# VH and VL substitutions against a MoaD/ThiS family protein

Target, a MoaD/ThiS family protein from Gammaproteobacteria: MTTVTVRIPSPLRSHADGQAELTVSGATVGEILVELARRYPALGQRLLTPEGAVRPYVNLFVGERNLNALAGLDTPLQGGEVISVLPAVAGGQRGKGIRRA

Starting antibody Fv, VH then VL: VH: EVQLQESGPSLVKPSQTLSLTCSVTGDSISNYPWSWIRKFPGNKLEYMGYITAEGNTNYHPSLKSRISITRDTSKNQHYLQLSSVTTEDTATYYCANLSQAYWGEGTLVTVSA VL: DIVLTQSPATLSVTPGDSVSLSCRASQSVSRTLHWYQQKSHESPRLLIKYAELLMSGIPSRFSGSGSGTDFTLSINSVETEDFGMYFCQQSKSFSQTFGGGTKLEIK

Co-folded model of the target and the binder:
């Protein structure tokens, strides 16, 4: 059983019972997100389309690596990874979620 | 709407290199990983490999010595090359984005003397 | 590679019948098992993702179940457009693999 930690950004924590981190089991990033959406439907709607694809303005990291440098939702997990959920920076804007006090 | 279209020669001689192009419209290829899959006569499907959104590749071990997946982001295309082909490489070749369930129409490539 | 064994190889039915197609993995794939339909001269069409998630636009007569090594695709009251090939696919490990397929044909 492969478990990982999913880090939830502050704006989305109300959809995860206020939690900043969740422990989730799954063999791939896609399985993790589907399970997360099962447990927290409102969070899932912010992250995934009804078809289970990642919404365009959401970035996912496995450790320090962007999912785009990996195999997307098919990225395999070994256990103990940290998956970080971040809003994508539109138009090259950066730090929109981190530039305020 | 994202669309994928394979193109390339339908007939390739043994020992030569099979080269196919996947043209993508409707989104940037830099946003997704892209895969090549082939279907043999007799309906067996084989996953050949992928290229990530950032351009890194990973190939099926049985093909690793013969396969190359590359891309040209300015043309929004990615490419399959399979060297040293034999008649056993005769198949319908698809480009795909499996996460979004996007598939090209497929192109039959026959390897024949 | 993870081997996916589909059974039966051919399933002959009359429209209106309900059927189950089996996919067995040589080792656990957790729930990262997906089902495709492919009709002659068409591209594969994803029906079910992650064992049981029905894709948008797929009729509700299709359903999936299973986890680990044993998976089932069910078609409740087969319709004439359902005849064709059905493949399972695992994406748990990189050398992603497909099953050998089940041909669903009219009796």
């Amino acid at each position: 059983m492969t478990t990982v930690t999913v880090r939830i950004p502050s704006p989305l924590r109300s959809h995860a019972d206020g939690q900043a981190e969740l422990t989730v089991s799954g063999a791939t990033v896609g399985e993790i997100l589907v399970e997360l959406a099962r447990r927290y439907p409102a969070l899932g709607q912010r992250l995934l389309t009804p078809e289970g694809a990642v919404r365009p303005y959401v970035n996912l990291f496995v450790g320090e690596r962007n999912l785009n440098a990996l195999a997307g939702l098919d990225t395999p997990l070994q256990g103990g990874e940290v998956i970080s959920v971040l809003p994508a920076v539109a138009g090259g804007q950066r730090g929109k979620g981190i530039r305020r006090a | 709407e994202v669309q994928l279209q394979e193109s390339g020669p339908s007939l390739v001689k043994p020992s030569q290199t099979l080269s196919l192009t996947c043209s993508v419209t409707g989104d940037s290829i830099s946003n997704y990983p892209w895969s090549w899959i082939r279907k043999f006569p007799g309906n067996k499907l084989e996953y050949m490999g992928y290229i990530t959104a950032e351009g890194n590749t990973n190939y099926h071990p049985s093909l690793k010595s013969r396969i190359s997946i590359t891309r040209d982001t300015s043309k929004n295309q990615h490419y399959l090359q399979l060297s040293s082909v034999t008649t056993e490489d005769t198949a319908t070749y698809y480009c795909a984005n499996l996460s979004q369930a996007y598939w090209g129409e497929g192109t039959l490539v026959t390897v024949s003397a | 590679d993870i081997v996916l064994t589909q059974s039966p190889a051919t399933l002959s039915v009359t429209p209106g019948d309900s059927v189950s197609l089996s996919c067995r993995a040589s080792q656990s794939v957790s729930r990262t098992l997906h089902w495709y339909q492919q009709k002659s001269h068409e591209s594969p069409r994803l029906l079910i993702k992650y064992a049981e998630l029905l894709m948008s636009g797929i009729p509700s007569r299709f359903s999936g179940s299973g986890s680990g090594t044993d998976f089932t695709l069910s078609i409740n009251s087969v319709e004439t457009e359902d005849f064709g090939m059905y493949f399972c696919q695992q994406s748990k490990s990189f050398s992603q693999t497909f099953g050998g397929g089940t041909k669903l044909e009219i009796k």

Residues were numbered sequentially along each chain shown. All structures and binding effects described here were computed estimates; only experiments could confirm them.

The starting design met the target along two helical stretches and the loops beside them. VH CDR-H2 lay over target N68, A69, L70 and A71, where the backbones of VH A53 and E54 each formed hydrogen bonds with the backbone of N68. In CDR-H3, VH S99 sat against target L73 and VH Q100 against A53. On the VL side, CDR-L1 gathered around target E31, which received hydrogen bonds from the S30 side chain and the R31 backbone. VL Y50 covered target G30, E31 and V34, while VL S91 and Q96 hydrogen-bonded to D74. The site was therefore mixed: small nonpolar patches, exposed backbone and two acidic side chains, E31 and D74.

Each candidate was compared with the reference, meaning the best design so far. A candidate that ranked better became the new reference, and its substitutions were carried forward; otherwise the reference stayed as it was. Each heading is a chance to guess the outcome before reading on.

## 1. VH P33A

The first candidate replaced P33 in CDR-H1 with alanine, and was predicted to bind far worse. The reference stayed unchanged. P33 had made only light contact with target A71 and G72, and with A33 the model no longer gave a reliable placement of the antibody. Alanine is smaller and offers less nonpolar surface, which may have mattered, but such slight contacts do not really explain so large a drop.

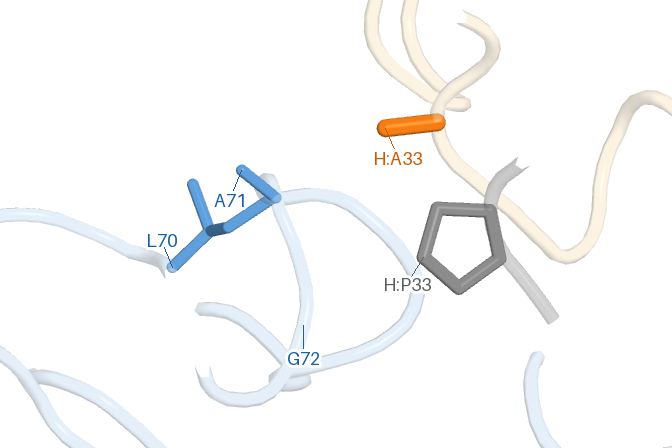
VH P33A, with the old side chain in gray, the new one in orange and target residues L70, A71 and G72 in blue. Each close-up shows one of several predicted models, with close polar atoms joined by dashes; only those that persist from model to model count as bonds in the text.

## 2. VH T52D/E54Y

This candidate changed two CDR-H2 positions, T52 to aspartate and E54 to tyrosine. It ranked far worse and was set aside. T52 had rested against target A69 and L70; E54 had touched N68 and A69 while its backbone bonded to that of N68. No dependable pose emerged for the pair. A charged D52 facing nonpolar A69 and L70 was probably unfavorable, and Y54 was much bulkier, but the two effects could not be separated.

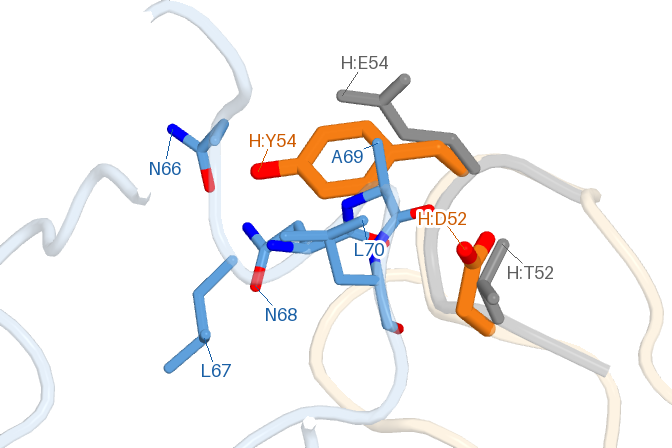
VH T52D and E54Y laid onto the earlier design's pose, near target N66, N68, A69 and L70.

## 3. VH S99L

Here S99 in CDR-H3 became leucine, a substitution predicted to destabilize the complex strongly. The reference was kept. S99 had sat against target L73, so a larger nonpolar side chain might have looked like a natural partner. Instead, the predicted arrangement lost its reliability. The likeliest reason is size: leucine needs considerably more room than serine.

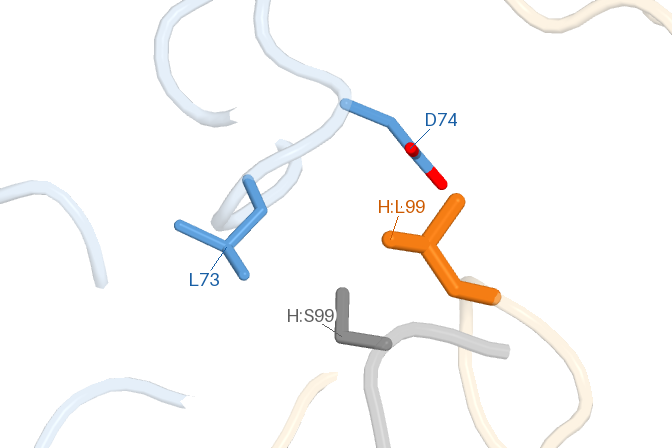
VH S99L laid onto the earlier design's pose, with target L73 and D74.

## 4. VH T52S/VL Q96T

One substitution fell in each chain: T52 to serine in CDR-H2 and Q96 to threonine in CDR-L3. Together they were predicted to diminish binding greatly, and neither was carried forward. T52 had touched target A69 and L70, while VL Q96 had hydrogen-bonded to D74. The model could not place this candidate with confidence. Threonine is shorter than glutamine and may not have reached D74 as well, but this pair alone could not show which change did the harm.

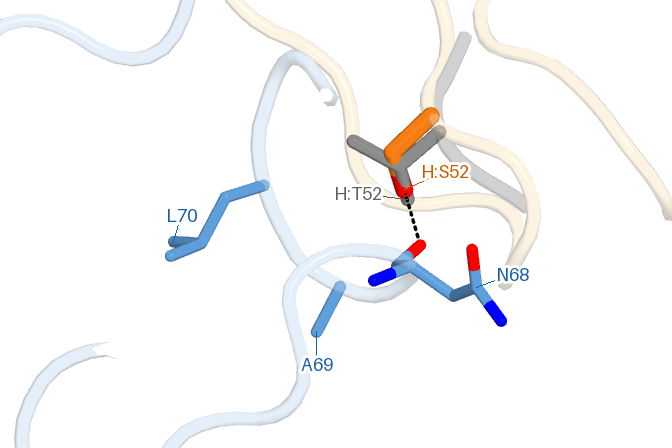
VH T52S beside target N68, A69 and L70.

## 5. VL L53R

Arginine replaced L53 in CDR-L2, and the candidate ranked about level with the reference, which therefore stayed in place. L53 had made only glancing contact with target E51 and G52. R53 reached more residues, V34, L48, T49, P50 and G52, but touched each of them just as lightly. Exchanging one set of weak contacts for another may be why little changed.

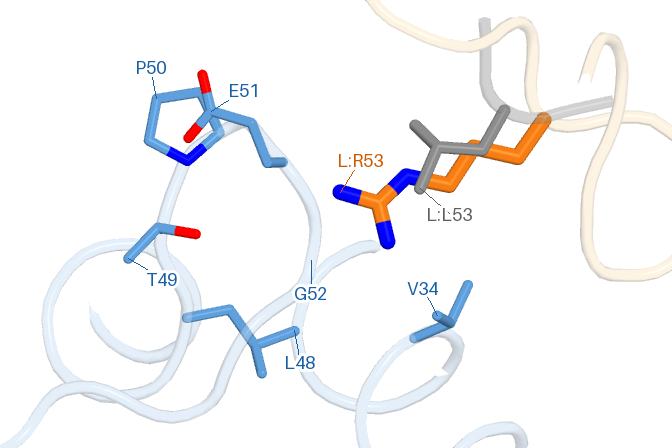
VL L53R, with target V34, L48, T49, P50, E51 and G52.

## 6. VH E54D/VL F94Y

This candidate shortened E54 to aspartate in CDR-H2 and turned F94 into tyrosine in CDR-L3. It was predicted to bind better and became the new reference, carrying both substitutions forward. D54 kept every contact of E54: the backbone hydrogen bond with N68 and the contacts with N68 and A69. VL F94 had no lasting target contact, whereas Y94 settled against A71 and P76. That added contact may have helped, but the two changes were never tested apart.

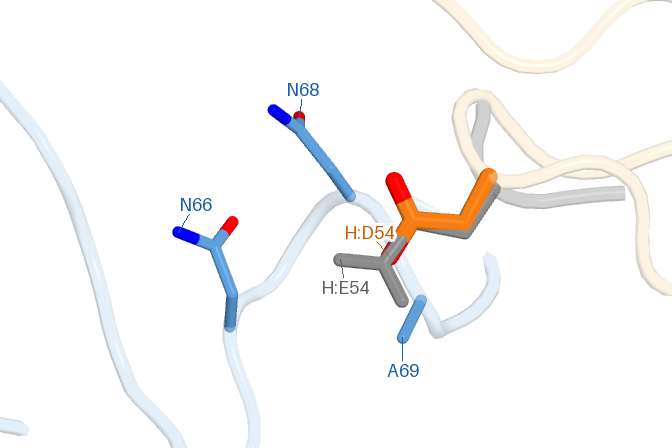
VH E54D beside target N66, N68 and A69.

## 7. VH N31H/VL T32H

Histidine was introduced twice, at N31 in CDR-H1 and T32 in CDR-L1. The candidate ranked far worse, leaving the reference as it was. VH N31 had only brushed target N68, but VL T32 had rested on T28 and hydrogen-bonded to E31. With both histidines, the model lost a trustworthy pose. Histidine's larger ring may have fitted poorly at VL 32, the more engaged position, although the pair does not prove where the fault lay.

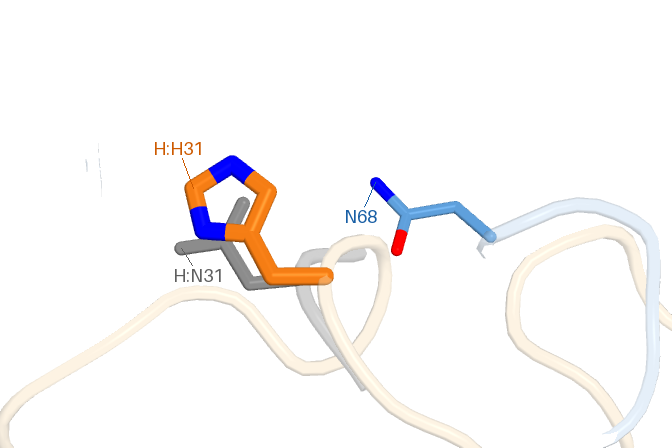
VH N31H near target N68.

## 8. VL K92F/S93D

Two neighbors in CDR-L3 changed, K92 to phenylalanine and S93 to aspartate. The result was predicted to be far weaker binding, and neither substitution was kept. K92 had lain against target A27, and S93 had lightly touched P76. No convincing placement survived. The pair removed a positive charge and added a negative one, a marked shift that may have contributed, though the blame cannot be divided.

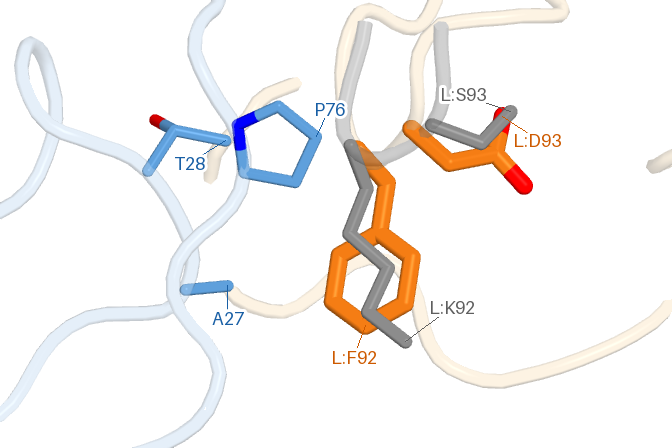
VL K92F and S93D, with target A27, T28 and P76.

## 9. VL R31N

Replacing R31 in CDR-L1 with asparagine was predicted to destabilize the complex severely, and the reference held. The R31 backbone had hydrogen-bonded to target E31. With N31, the model offered no pose worth trusting. Since asparagine also has a backbone, that bond alone does not explain the loss. Arginine's positive charge suited the acidic E31, and its removal is a plausible reason.

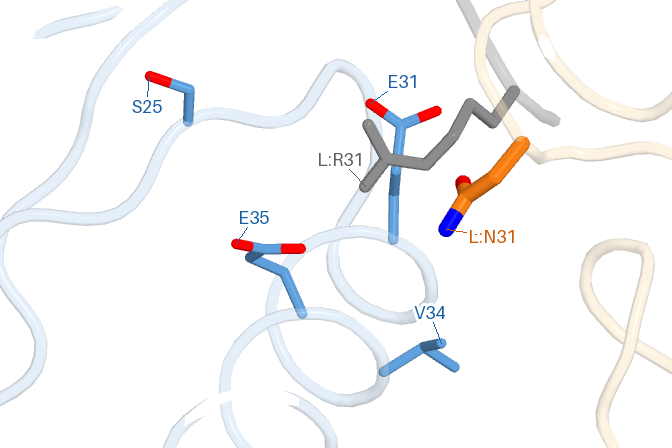
VL R31N, with target S25, E31, V34 and E35.

## 10. VL Y50D

When Y50 in CDR-L2 became aspartate, the candidate ranked about the same as the reference and was not carried forward. The contacts, however, changed a great deal. Y50 had covered target G30, E31 and V34; D50 only grazed N68, because the antibody sat in a different pose. A small acidic side chain could not replace the aromatic surface near E31, but the near-equal ranking described another arrangement rather than tolerance in the original one.

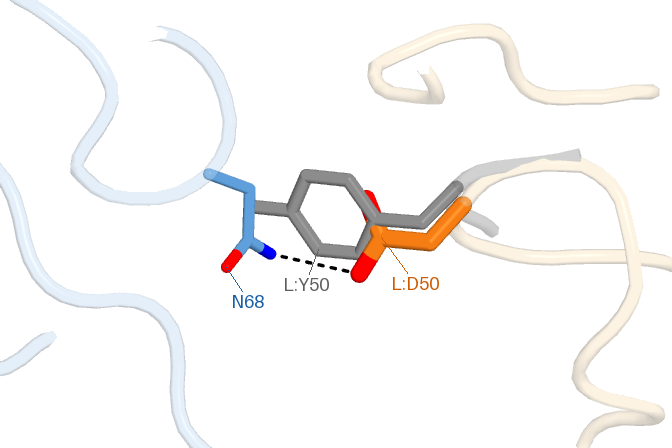
VL Y50D in its new pose, with the old binder laid over it, near target N68.

## 11. VL S30W

Tryptophan took the place of S30 in CDR-L1, and the candidate was predicted to bind far worse. The reference did not change. S30 had hydrogen-bonded to target E31 through a small, polar side chain. With W30 the predicted pose became unreliable. Tryptophan is much larger and lacks serine's hydroxyl, so crowding, loss of that bond, or both may have been responsible.

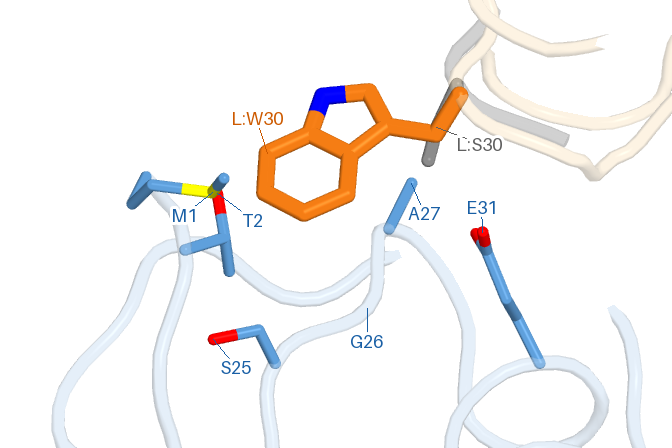
VL S30W, with target M1, T2, S25, G26, A27 and E31.

## 12. VH T52S

This candidate carried T52S in CDR-H2 by itself, and it was predicted to boost binding. It became the reference, with S52 carried forward. T52 had touched target A69 and L70; S52 kept A69, gave up L70, and gained a side-chain hydrogen bond to the backbone of N68. Nearby, VH N56 gained one to the backbone of A69. The smaller serine, still bearing a hydroxyl, probably suited this close, polar backbone. The result also makes VL Q96T the likelier culprit in candidate 4, although the reference had changed since then.

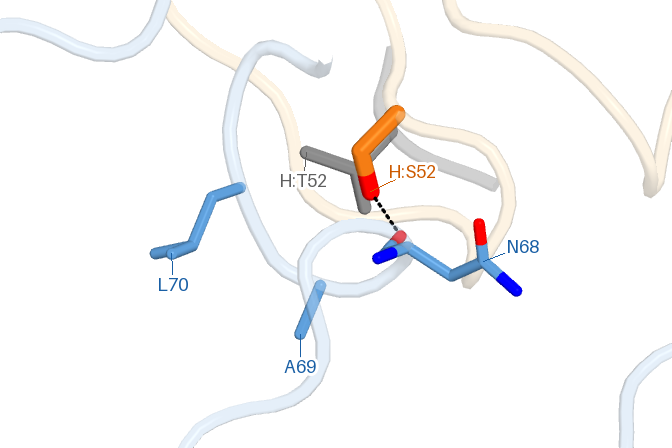
VH T52S beside target N68, A69 and L70.

## 13. VL S91H

Histidine at position 91 of CDR-L3 was predicted to diminish binding greatly, so S91 remained. S91 had touched target T28 and D74 lightly, while H91 hydrogen-bonded to D74 and lay against it. VL T32 also gained a hydrogen bond to E31, but Y94 lost its contact with A71. On contacts alone, this candidate should not have fallen so far. Histidine's bulk may have disturbed the neighboring loop, but the contacts leave the result largely unexplained.

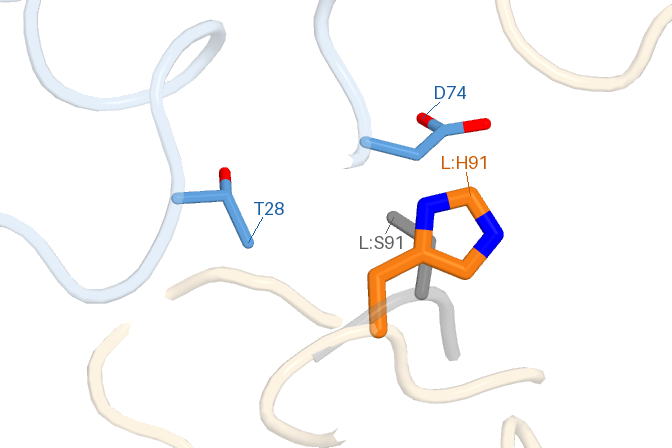
VL S91H beside target T28 and D74.

## 14. VL K92R

Arginine replaced K92 in CDR-L3, and the candidate ranked better, becoming the new reference with R92 carried forward. K92 had only skimmed target A27, T28 and P76. R92 rested firmly against A27 and formed a side-chain hydrogen bond to the backbone of L77. Both residues are positively charged, so the gain more likely came from arginine's greater capacity for hydrogen bonding.

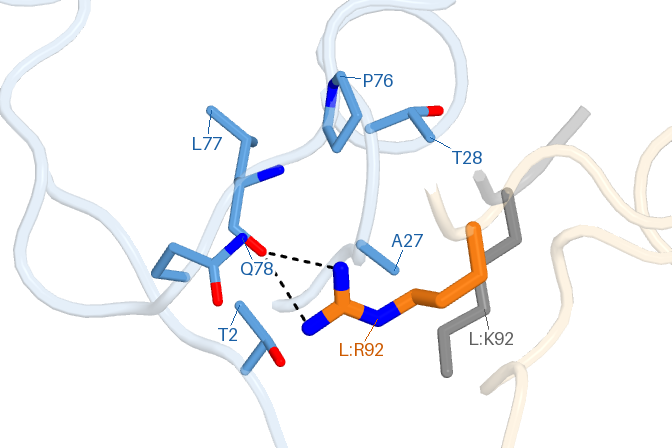
VL K92R, with target T2, A27, T28, P76, L77 and Q78.

## 15. VL T32S

Serine at position 32 of CDR-L1 was predicted to stabilize the complex. The candidate became the reference, and S32 was carried forward. T32 had rested against target T28 and E31; S32 hydrogen-bonded to both, with its backbone also bonding to E31. Elsewhere in VL, the R31 backbone bonded to E31, L53 met V34, and S91 met D74. Serine's smaller size, with the hydroxyl retained, may have allowed a closer fit.

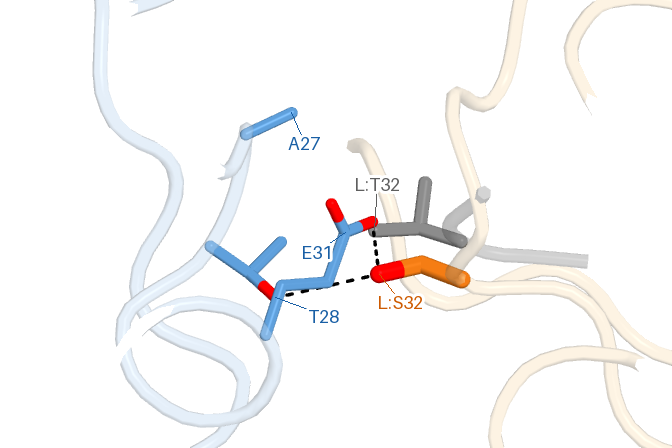
VL T32S, with target A27, T28 and E31.

## 16. VL S32R

The same position was then changed from serine to arginine, and the candidate ranked far worse. S32 stayed in the reference. It had hydrogen-bonded to target T28 and E31, and R32 yielded no dependable pose. A positive charge might have seemed welcome beside acidic E31, so charge does not account for the failure. Arginine's much greater size is the simpler explanation, and it agrees with the trouble seen when histidine stood here.

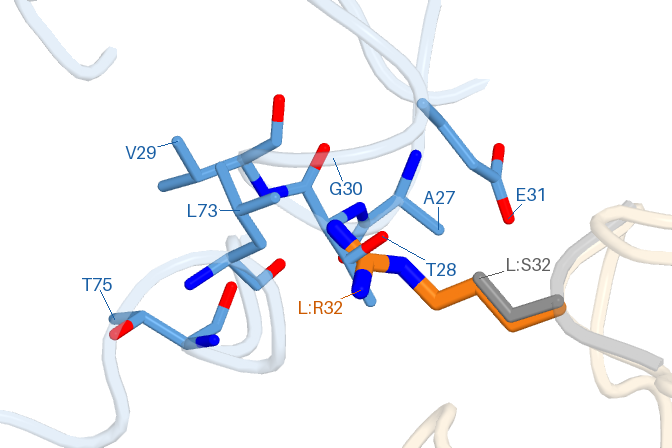
VL S32R laid onto the earlier design's pose, near target T28, G30, E31 and L73.

## 17. VL Y50K

Lysine replaced Y50 in CDR-L2, and binding was predicted to be far worse. The reference kept its tyrosine, which covered target G30, E31 and V34. No reliable placement was found with K50. Lysine's charge could in principle have attracted E31, so the loss of tyrosine's aromatic surface is the more plausible reason. Aspartate had not preserved those contacts either.

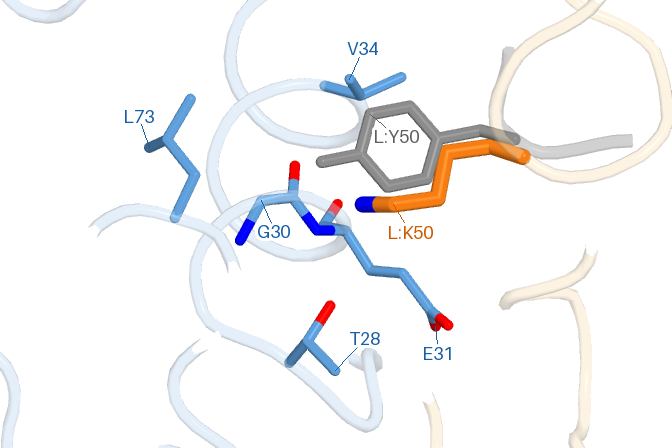
VL Y50K laid onto the earlier design's pose, near target G30, E31, V34 and L73.

## 18. VH Y32K

Lysine in place of Y32 in CDR-H1 left predicted binding essentially unchanged, and the reference was retained. Y32 had only brushed target A53, and K32 made no lasting contact with the target at all. With so little to lose, a neutral result was unsurprising.

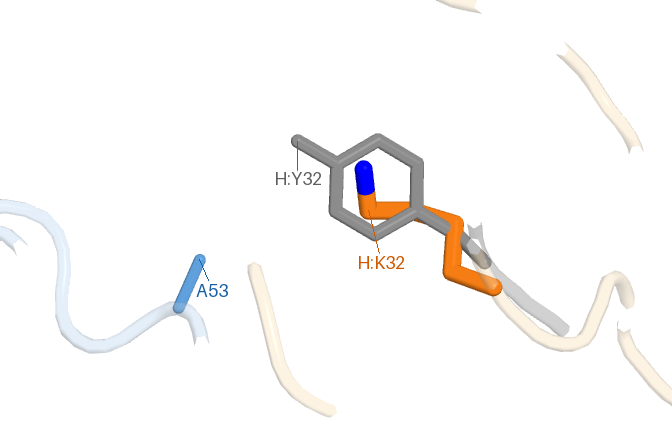
VH Y32K near target A53.

## The final design

The best design was the reference set by candidate 15. It carried VH T52S and E54D with VL T32S, K92R and F94Y, and it ranked far better than the starting design, with a confidently predicted interface.

Final antibody Fv, VH then VL: VH: EVQLQESGPSLVKPSQTLSLTCSVTGDSISNYPWSWIRKFPGNKLEYMGYISADGNTNYHPSLKSRISITRDTSKNQHYLQLSSVTTEDTATYYCANLSQAYWGEGTLVTVSA VL: DIVLTQSPATLSVTPGDSVSLSCRASQSVSRSLHWYQQKSHESPRLLIKYAELLMSGIPSRFSGSGSGTDFTLSINSVETEDFGMYFCQQSRSYSQTFGGGTKLEIK

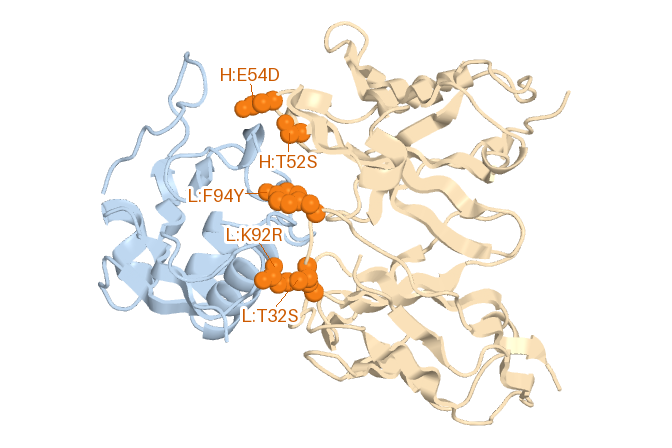
The whole final complex, with the target in pale blue, the binder in pale orange and the side chains that differ from the start as orange spheres.

## What this target wants from a binder

The predictions favor a compact, polar CDR-H2 over target N68 and A69. Serine at VH 52 is the best-supported choice there, and aspartate at VH 54 preserves the backbone pairing, though its own benefit was never isolated. Proline at VH 33 and serine at VH 99 are best left alone.

Around target E31, they favor small hydroxyl side chains at VL 30 and 32, arginine at VL 31, and tyrosine at VL 50. Bulky replacements at VL 30 and 32 are best avoided, even when their charge looks attractive.

In CDR-L3, arginine at VL 92 is favored for reaching the backbone of A27 and L77, and serine at VL 91 over histidine. Tyrosine at VL 94 looks useful against A71 and P76, but it arrived with VH E54D. Glutamine at VL 96 is probably worth keeping for D74, with the caution that its replacement was tested only in a pair. VH 32 and VL 53 appear more permissive, each judged from a single substitution.